# Minibinder mutations at the surface of a B3/B4 domain protein

Target, a B3/B4 domain-containing protein from an unclassified Micromonospora: MRFRHSPEIWSAFPELTCGVLHATGITPDADVTPRLAGCLGAARDRLAAGPEGGFPEIQAWRRAFTEWAARRPATAARPSRCCAGCSRDGNLPRLHPLVDLGNALSTRYAVPVAVLDLARIDGDLTVRPADGTESHLGLGGEREQPAPGEVIFADQDGHAHARRWCHRQSGASAVRAGTTEVLVVVEAMHDRAAPTVRRMLDDLAAALDELWRVPSRTALLTADAPEFAVPVRTC

Starting minibinder, 78 residues: MTLNVVPLPDGSAVRLLFDGNPIDVYFQTRGGDNVQVAALAKLSPDGEVEVELIVLYFDEEDDEQRLRHVRLRHRRRR

Modelled complex:
């Protein structure tokens, strides 16, 4: 399979830097606690020095969301804040050590991170505007349709594995205890995005080597090199 | 087991569930949005639970990404 952002995304957001990591041999047994503690401490100290509205990473994503919202057809779907209020007080999936680590890195660097079970993705995965025909299975099991023009992570069967770009991940490809193969996606929009993303990928790769004892492949994607190829699993 | 609920400015909340040892942390937003949560919990021998969270999330009220630090302490009943 190949992971990429469509040309339309690169045209609209030439500042985008995307980090990708592919790994196999993932298990639910790794102890990530010391690394979580380090990330929590760094994020806490940064927030003590000033609010997140002053973080270039956050400012850049806020601008990007404003810009892509202006490209969507004028739908009534009020995002509704409320309507998206399909959130439930029901049980959420239990966290996985790799998801915990991805979340911790995301909070440390103030950059969103997606961790996807690659076995649950059909064919190529493309970050692109929705055409209104796709389907999304929410984390709580609800079925939704992305609005036309909304940026999604779409597979070849029209399943959206993330909605609102990276801010609503699907339950269909959520990492679980049986997950063995993952794609990790890191997206940043700020002036220093490339060094930030590289550090996040390096931190993640080091943890996979030390705690899971598995190799990983990483790449930095830009408009000039927009694709990451994931080899077909061999048995 | 009942839990502390940490409200977020957009009307959503982080909901903490304690199921003995180890302590599981669950996160819920009003909008159903996926959030990035780094969390650690510590259980002292005397039954005090301390939970520290850093949350990166999308505030649906103003379409803004936010980062927030939360610390909670809860005394378990004997």
């Amino acid at each position: 399979m190949r992971f990429r952002h469509s040309p339309e995304i690169w045209s609209a957001f030439p500042e985008l830097t995307c980090g990708v990591l592919h790994a196999t041999g993932i298990t639910p047994d790794a102890d990530v606690t010391p690394r979580l503690a380090g990330c929590l401490g760094a994020a806490r100290d940064r927030l003590a020095a000033g609010p997140e509205g002053g973080f270039p990473e956050i400012q850049a994503w806020r601008r990007a969301f404003t810009e892509w919202a202006a490209r969507r057809p004028a739908t009534a779907a009020r995002p509704s804040r409320c309507c998206a209020g399909c959130s439930r007080d029901g049980n959420l999936p239990r966290l996985h050590p790799l998801v915990d680590l991805g979340n911790a890195l995301s909070t440390r660097y103030a950059v969103p991170v997606a961790v996807l079970d690659l076995a649950r993705i059909d064919g190529d995965l493309t970050v692109r505007p929705a055409d209104g025909t796709e389907s999304h299975l929410g984390l709580g099991g609800e079925r939704e349709q992305p609005a036309p023009g909304e940026v999604i992570f779409a597979d070849q069967d029209g399943h959206a594995h993330a909605r609102r770009w990276c801010h609503r991940q699907s339950g269909a490809s959520a990492v679980r205890a049986g997950t063995t193969e993952v794609l990790v996606v890191v997206e940043a929009m700020h002036d220093r995005a490339a060094p930030t993303v590289r550090r996040m990928l390096d931190d993640l790769a080091a943890a996979l080597d030390e705690l899971w004892r598995v190799p990983s492949r990483t790449a930095l994607l830009t408009a000039d090199a927009p694709e990451f190829a994931v080899p077909v699993r061999t048995c | 087991m009942t839990l502390n609920v940490v409200p977020l400015p957009d009307g959503s909340a982080v909901r903490l569930l304690f199921d003995g040892n180890p302590i599981d942390v669950y996160f819920q937003t009003r909008g159903g949005d996926n959030v990035q949560v780094a969390a650690l919990a510590k259980l002292s021998p005397d039954g005090e639970v301390e939970v520290e969270l850093i949350v990166l999330y999308f505030d649906e009220e103003d379409d803004e990404q936010r980062l927030r630090h939360v610390r909670l302490r809860h005394r378990r009943r004997r």

The starting binder laid its strands against target helices bearing L40, A43, I58, W61, F65 and T107, with target R44, R62, R164 and R168 offering positive charges. All structures and binding outcomes here were predicted from models, not measured. Each round was compared with the baseline, the best design up to that point. Mutated positions belong to the binder, and contact partners to the target.

## Round 1

The mutations were N to S at position 34 and R to F at position 71, both in strands. N34 had paired its backbone with H167 and touched R168 and Q169, while R71 lay near the like-charged R44. The pair appeared highly detrimental to predicted binding. No reliable pose emerged, leaving the cause unresolved.

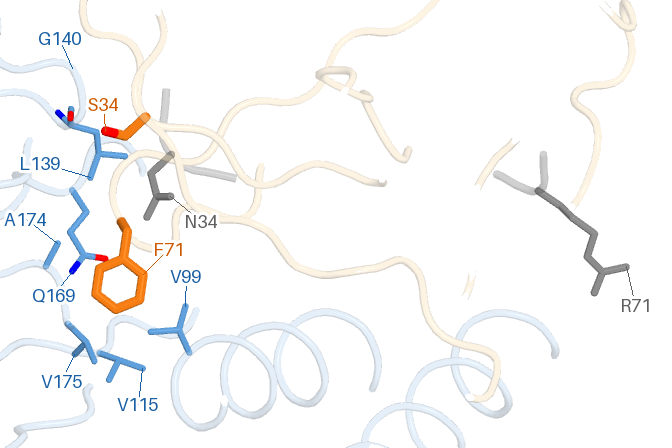
N to S at 34, overlaid on the baseline pose near target L139 and Q169, with old side chains gray, new ones orange and target residues blue. Each close-up shows one of several predicted models, with close polar atoms joined by dashes; the text goes by what most predictions agree on, which may be fewer bonds.

## Round 2

Neither F to W at strand position 27 nor R to L at loop position 30 replaced a residue in steady contact. This sequence was predicted to bind about as tightly as the baseline, which was retained. The pose shifted, but both new side chains stayed off the target, probably explaining the indifference.

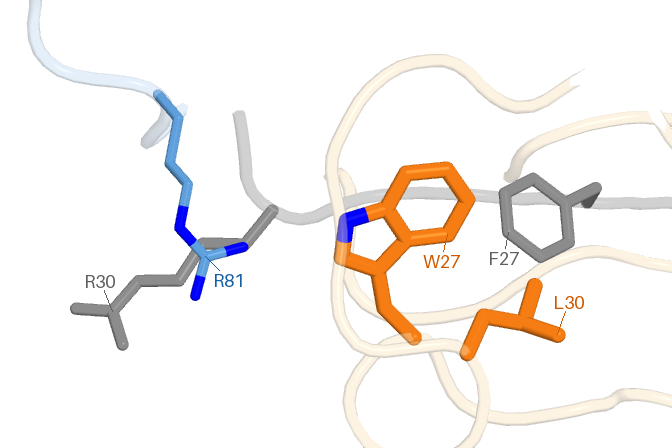
R to L at 30 and F to W at 27, overlaid on the new pose with target R81.

## Round 3

G to L at loop position 31 accompanied D to E at strand position 33. Both original residues had engaged R168, G31 through its backbone and D33 through a salt bridge. For predicted binding, the pair was beneficial, and it entered the baseline. L31 grazed R81, and E33 rested against R168, though near the like-charged E144. In the shifted pose, binder V6 reached L92 and binder Q36 hydrogen-bonded to N103. The gain may have come from this repositioning.

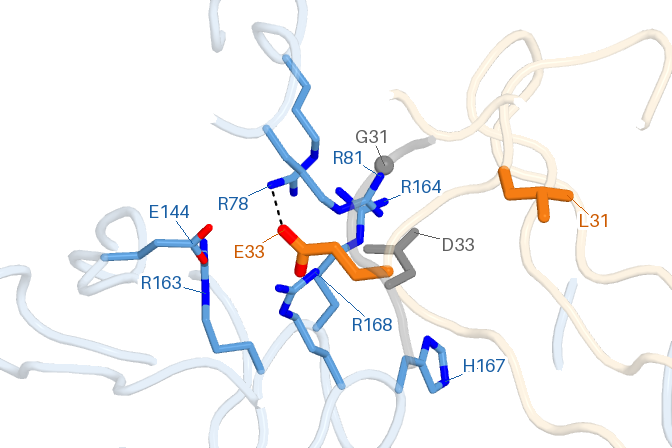
G to L at 31 and D to E at 33, with target R81, E144 and R168.

## Round 4

Two strand residues changed, E to L at position 52 and R to K at position 68. Binder E52 had touched L40 and formed a salt bridge with R44, while R68 paired with the target's own E52. Following these mutations, binding was expected to be worse. K68 kept its salt bridge, whereas L52 touched L40 and R44 without offering a charge. Losing that ion pair was the likelier cost.

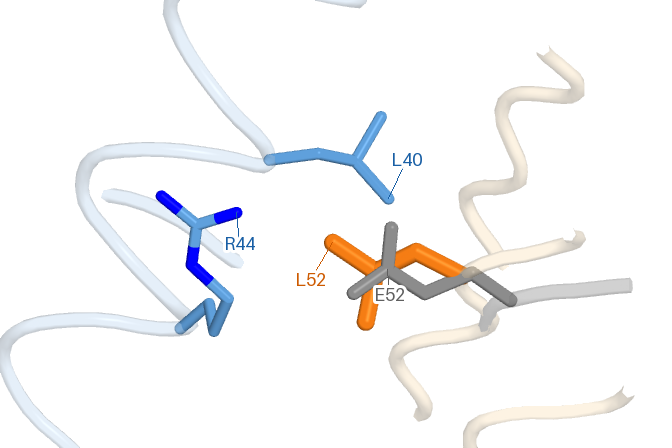
E to L at 52, with target L40 and R44.

## Round 5

A to S at loop position 38 came with E to F at strand position 64. A38 had nestled against A104 and T107, and E64 had formed a salt bridge with R62. Put simply, the modelled binder stuck far less tightly. It had no dependable pose. A hydroxyl in a snug contact or the missing charge could each have been responsible.

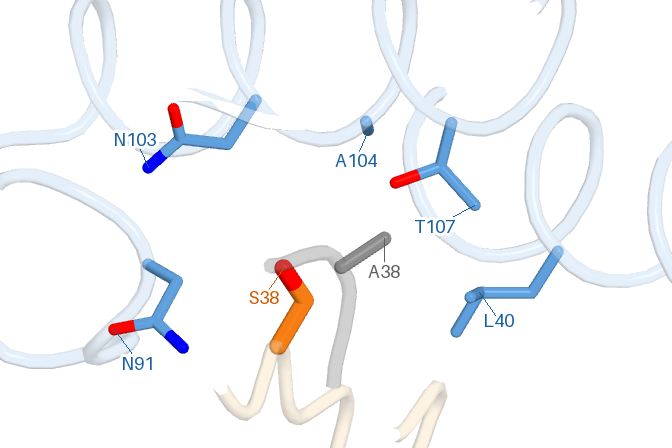
A to S at 38, with target N103, A104 and T107.

## Round 6

The strand mutations were N to E at position 4 and I to Q at position 54. N4 had only brushed L95, while I54 sat among L40, A43, R44 and T107. These changes appeared severely detrimental to computed binding. The variant could not be placed with confidence. A polar amide plausibly suited the largely nonpolar patch poorly, although it was not tested alone.

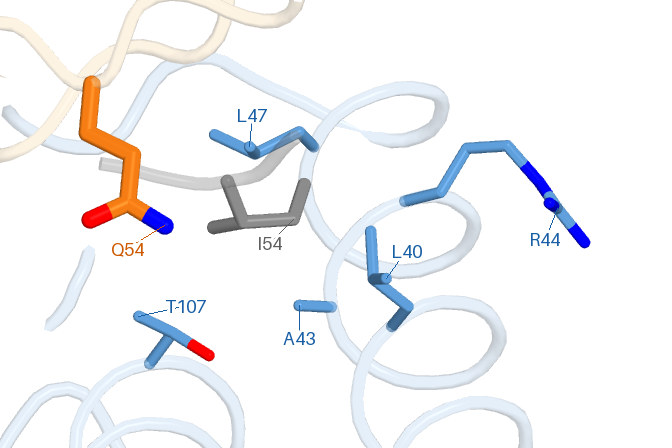
I to Q at 54, overlaid on the baseline pose with target L40, A43, R44 and T107.

## Round 7

D to S at loop position 10 joined L to F at strand position 53. The original residues had grazed R81 and L40, respectively. The resulting sequence bound more loosely in the prediction. Neither replacement held a contact, and binder N34 lost its backbone bond to H167 as the pose moved, suggesting an indirect effect.

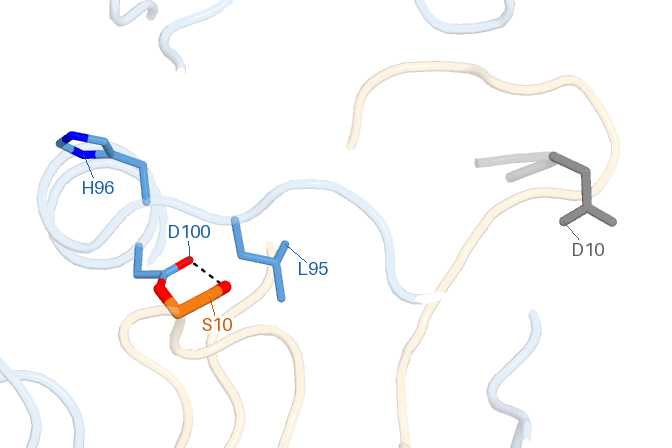
D to S at 10, overlaid on the new pose with target L95, H96 and D100.

## Round 8

This round combined R to K at loop position 30 with R to Y at strand position 68. R30 had skimmed S80 and R81, and R68 had paired with target E52. For modelled binding, the combination was detrimental. Neither new residue engaged the target, and the shifted pose again lacked the backbone bond to H167. Tyrosine's inability to keep the salt bridge may have contributed.

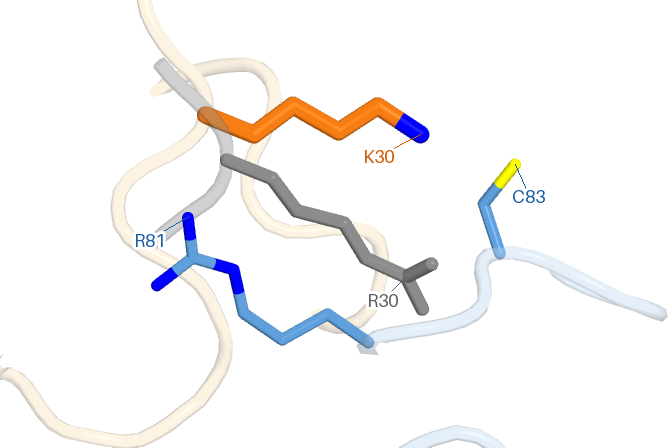
R to K at 30, overlaid on the new pose with target R81 and C83.

## Round 9

I to M at position 54 and L to T at position 56 altered the same strand. I54 had occupied the patch around L40 and A43, and L56 had lightly touched I58, V111 and P112, among others. Afterward, the target was expected to be bound less well. M54 reached L47 instead of R44, and T56 hydrogen-bonded to T107, but the pose moved and hydrogen bonds to H167, N103 and R62 disappeared. The original aliphatic pair perhaps seated the strand better.

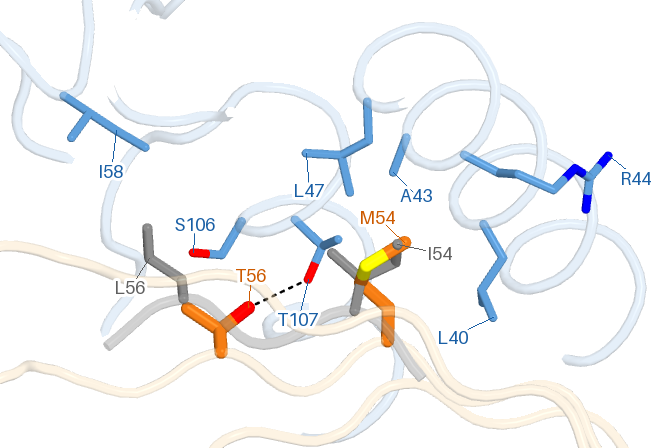
I to M at 54 and L to T at 56, with target L40, A43, L47 and T107.

## Round 10

V to L at strand position 5 was paired with E to M at loop position 60. V5 had brushed L95, and E60 had formed a salt bridge with R78. In short, predicted binding loosened. L5 merely grazed P93, and M60 lay against R164. A neutral side chain was probably a poor exchange for a carboxylate among these arginines.

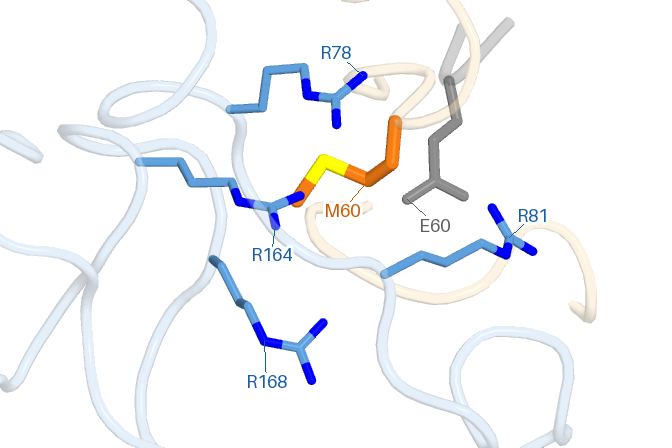
E to M at 60, with target R78, R81, R164 and R168.

## Round 11

The mutations were N to I at position 34 and D to E at position 63, both in strands. N34 had paired its backbone with H167, while D63 had no steady partner. The pair appeared strongly beneficial to predicted binding and was carried forward. I34 now met L92, and E63 remained free. The pose shifted: binder L3 and R15 engaged D89 and binder D19 reached R94, although binder Q36 lost hydrogen bonds to N103 and S106. A hydrophobic contact at position 34 may have favored this arrangement, but its effect was not isolated.

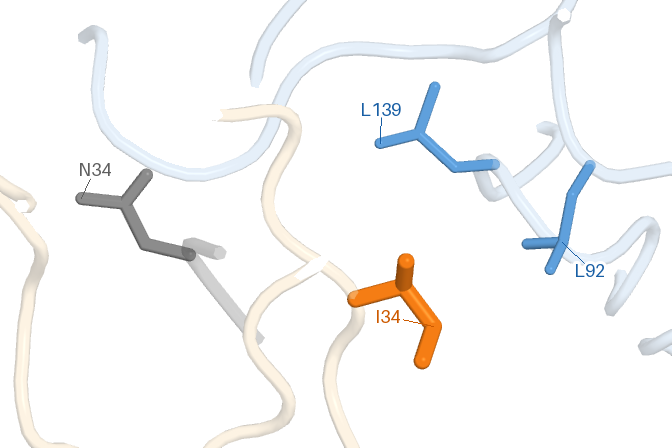
N to I at 34, overlaid on the new pose with target L92 and L139.

## Round 12

E to M at position 33 and Q to S at position 65 both fell in strands. E33 had leaned on R168, and Q65 had contacted W61 and H167 while its backbone bonded to R62. This sequence was computed to bind far more loosely. No credible pose was found. Removing the charge beside R168, shrinking the side chain beside W61, or both may have been costly.

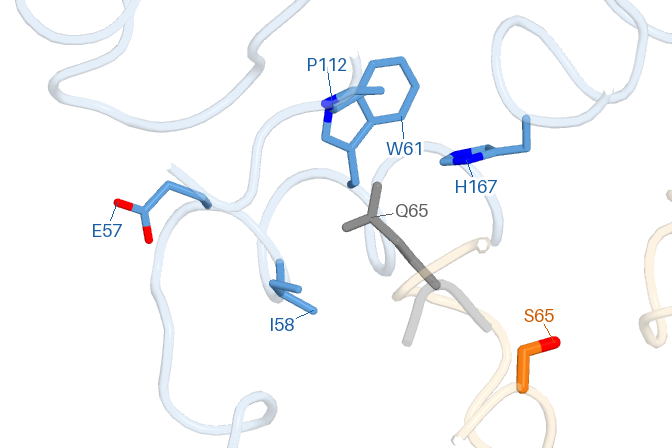
Q to S at 65, overlaid on the baseline pose with target I58, W61 and H167.

## Round 13

L to S at loop position 31 accompanied Q to V at position 65. L31 had no steady contact by then, and Q65 still lay against W61 and H167. For predicted binding, these mutations were beneficial, and both joined the baseline. S31 only brushed R81 and C82. V65 preserved the old contacts, including the backbone bond to R62, and added F65. Valine likely suited this aromatic surface better than polar glutamine or serine, though position 65 never changed alone.

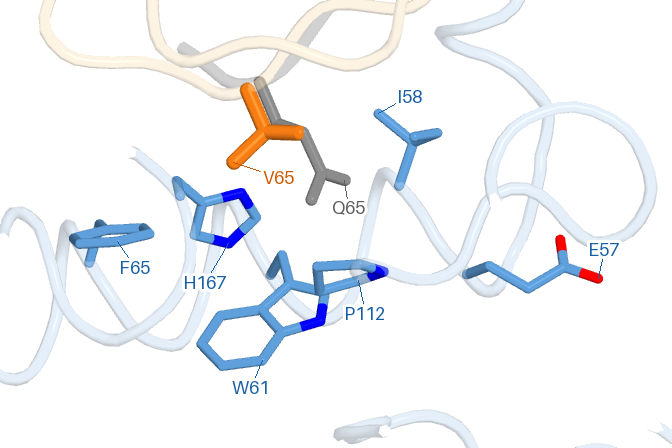
Q to V at 65, with target W61, F65 and H167.

## Round 14

G to I at strand position 32 came with Q to W at loop position 36. G32 had grazed C82 and S87, while Q36 fitted against P93, V99 and L139, its backbone bonded to N103. Following these mutations, binding was expected to be much worse. The model gave no trustworthy pose. Both replacements added bulk and may have crowded the interface.

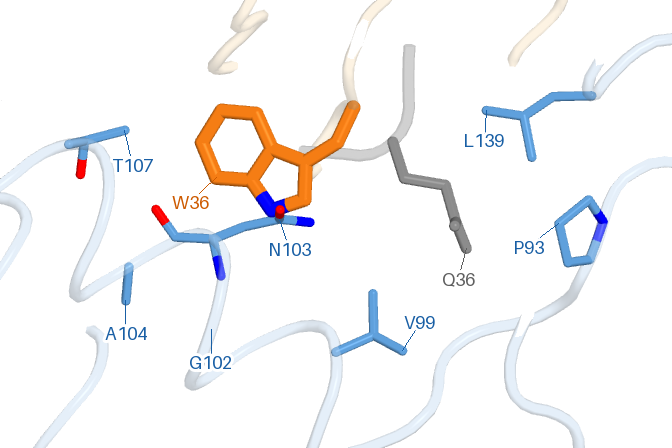
Q to W at 36, overlaid on the baseline pose with target P93, V99, N103 and L139.

## Round 15

The mutations were E to Y at position 33 and Q to E at position 36. E33 had formed a salt bridge with R168, and Q36 had occupied the niche beside V99. Put simply, the binder was predicted to stick far less tightly. Its placement was uncertain. The pair removed a complementary charge and put another among nonpolar residues, and either could explain the loss.

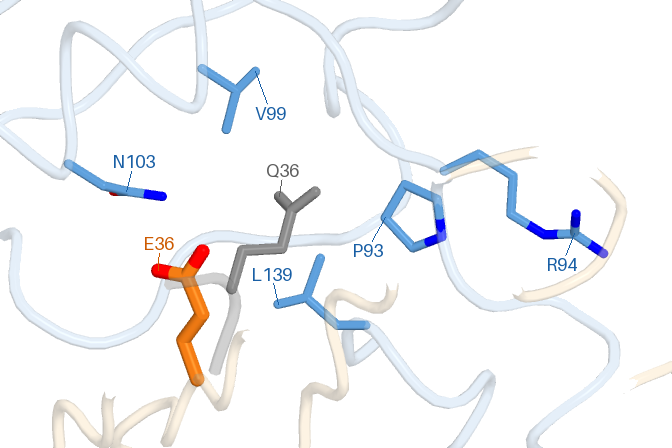
Q to E at 36, overlaid on the baseline pose with target P93, V99 and L139.

## Final design and target preferences

The best design came from round 13: MTLNVVPLPDGSAVRLLFDGNPIDVYFQTRSGEIVQVAALAKLSPDGEVEVELIVLYFDEEDEEVRLRHVRLRHRRRR

It differed from the start by S31, E33, I34, E63 and V65, and was predicted to bind far better, with a confidently modelled interface.

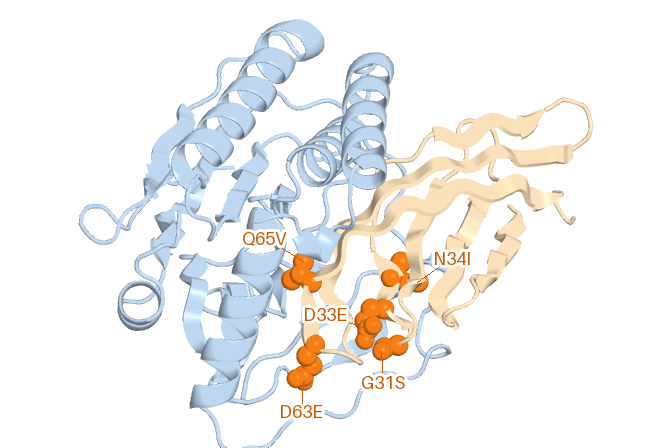
The final complex, with the target pale blue, the binder pale orange and side chains that differ from the start as orange spheres.

Because mutations came in pairs, individual preferences remained inferences. The predictions favored branched hydrophobic residues on the binder: I34 against L92 and L139, I54 against L40, A43 and L47, and V65 against W61 and F65. Binder A38 and L56 added nonpolar contacts, and neutral Q36 filled the niche beside V99.

Around these contacts, the predictions favored acids facing target arginines: binder E33 with R168, E52 with R44, E60 with R164 and R168, and E64 with R62. In the final model, binder E63, D19 and R15 also paired with R78, R94 and D89, respectively. The predictions disfavored variants that neutralized positions 33, 52, 60 or 64, put polar side chains at 38, 54 or 56, shortened 65 to serine, or brought bulk or charge to 36.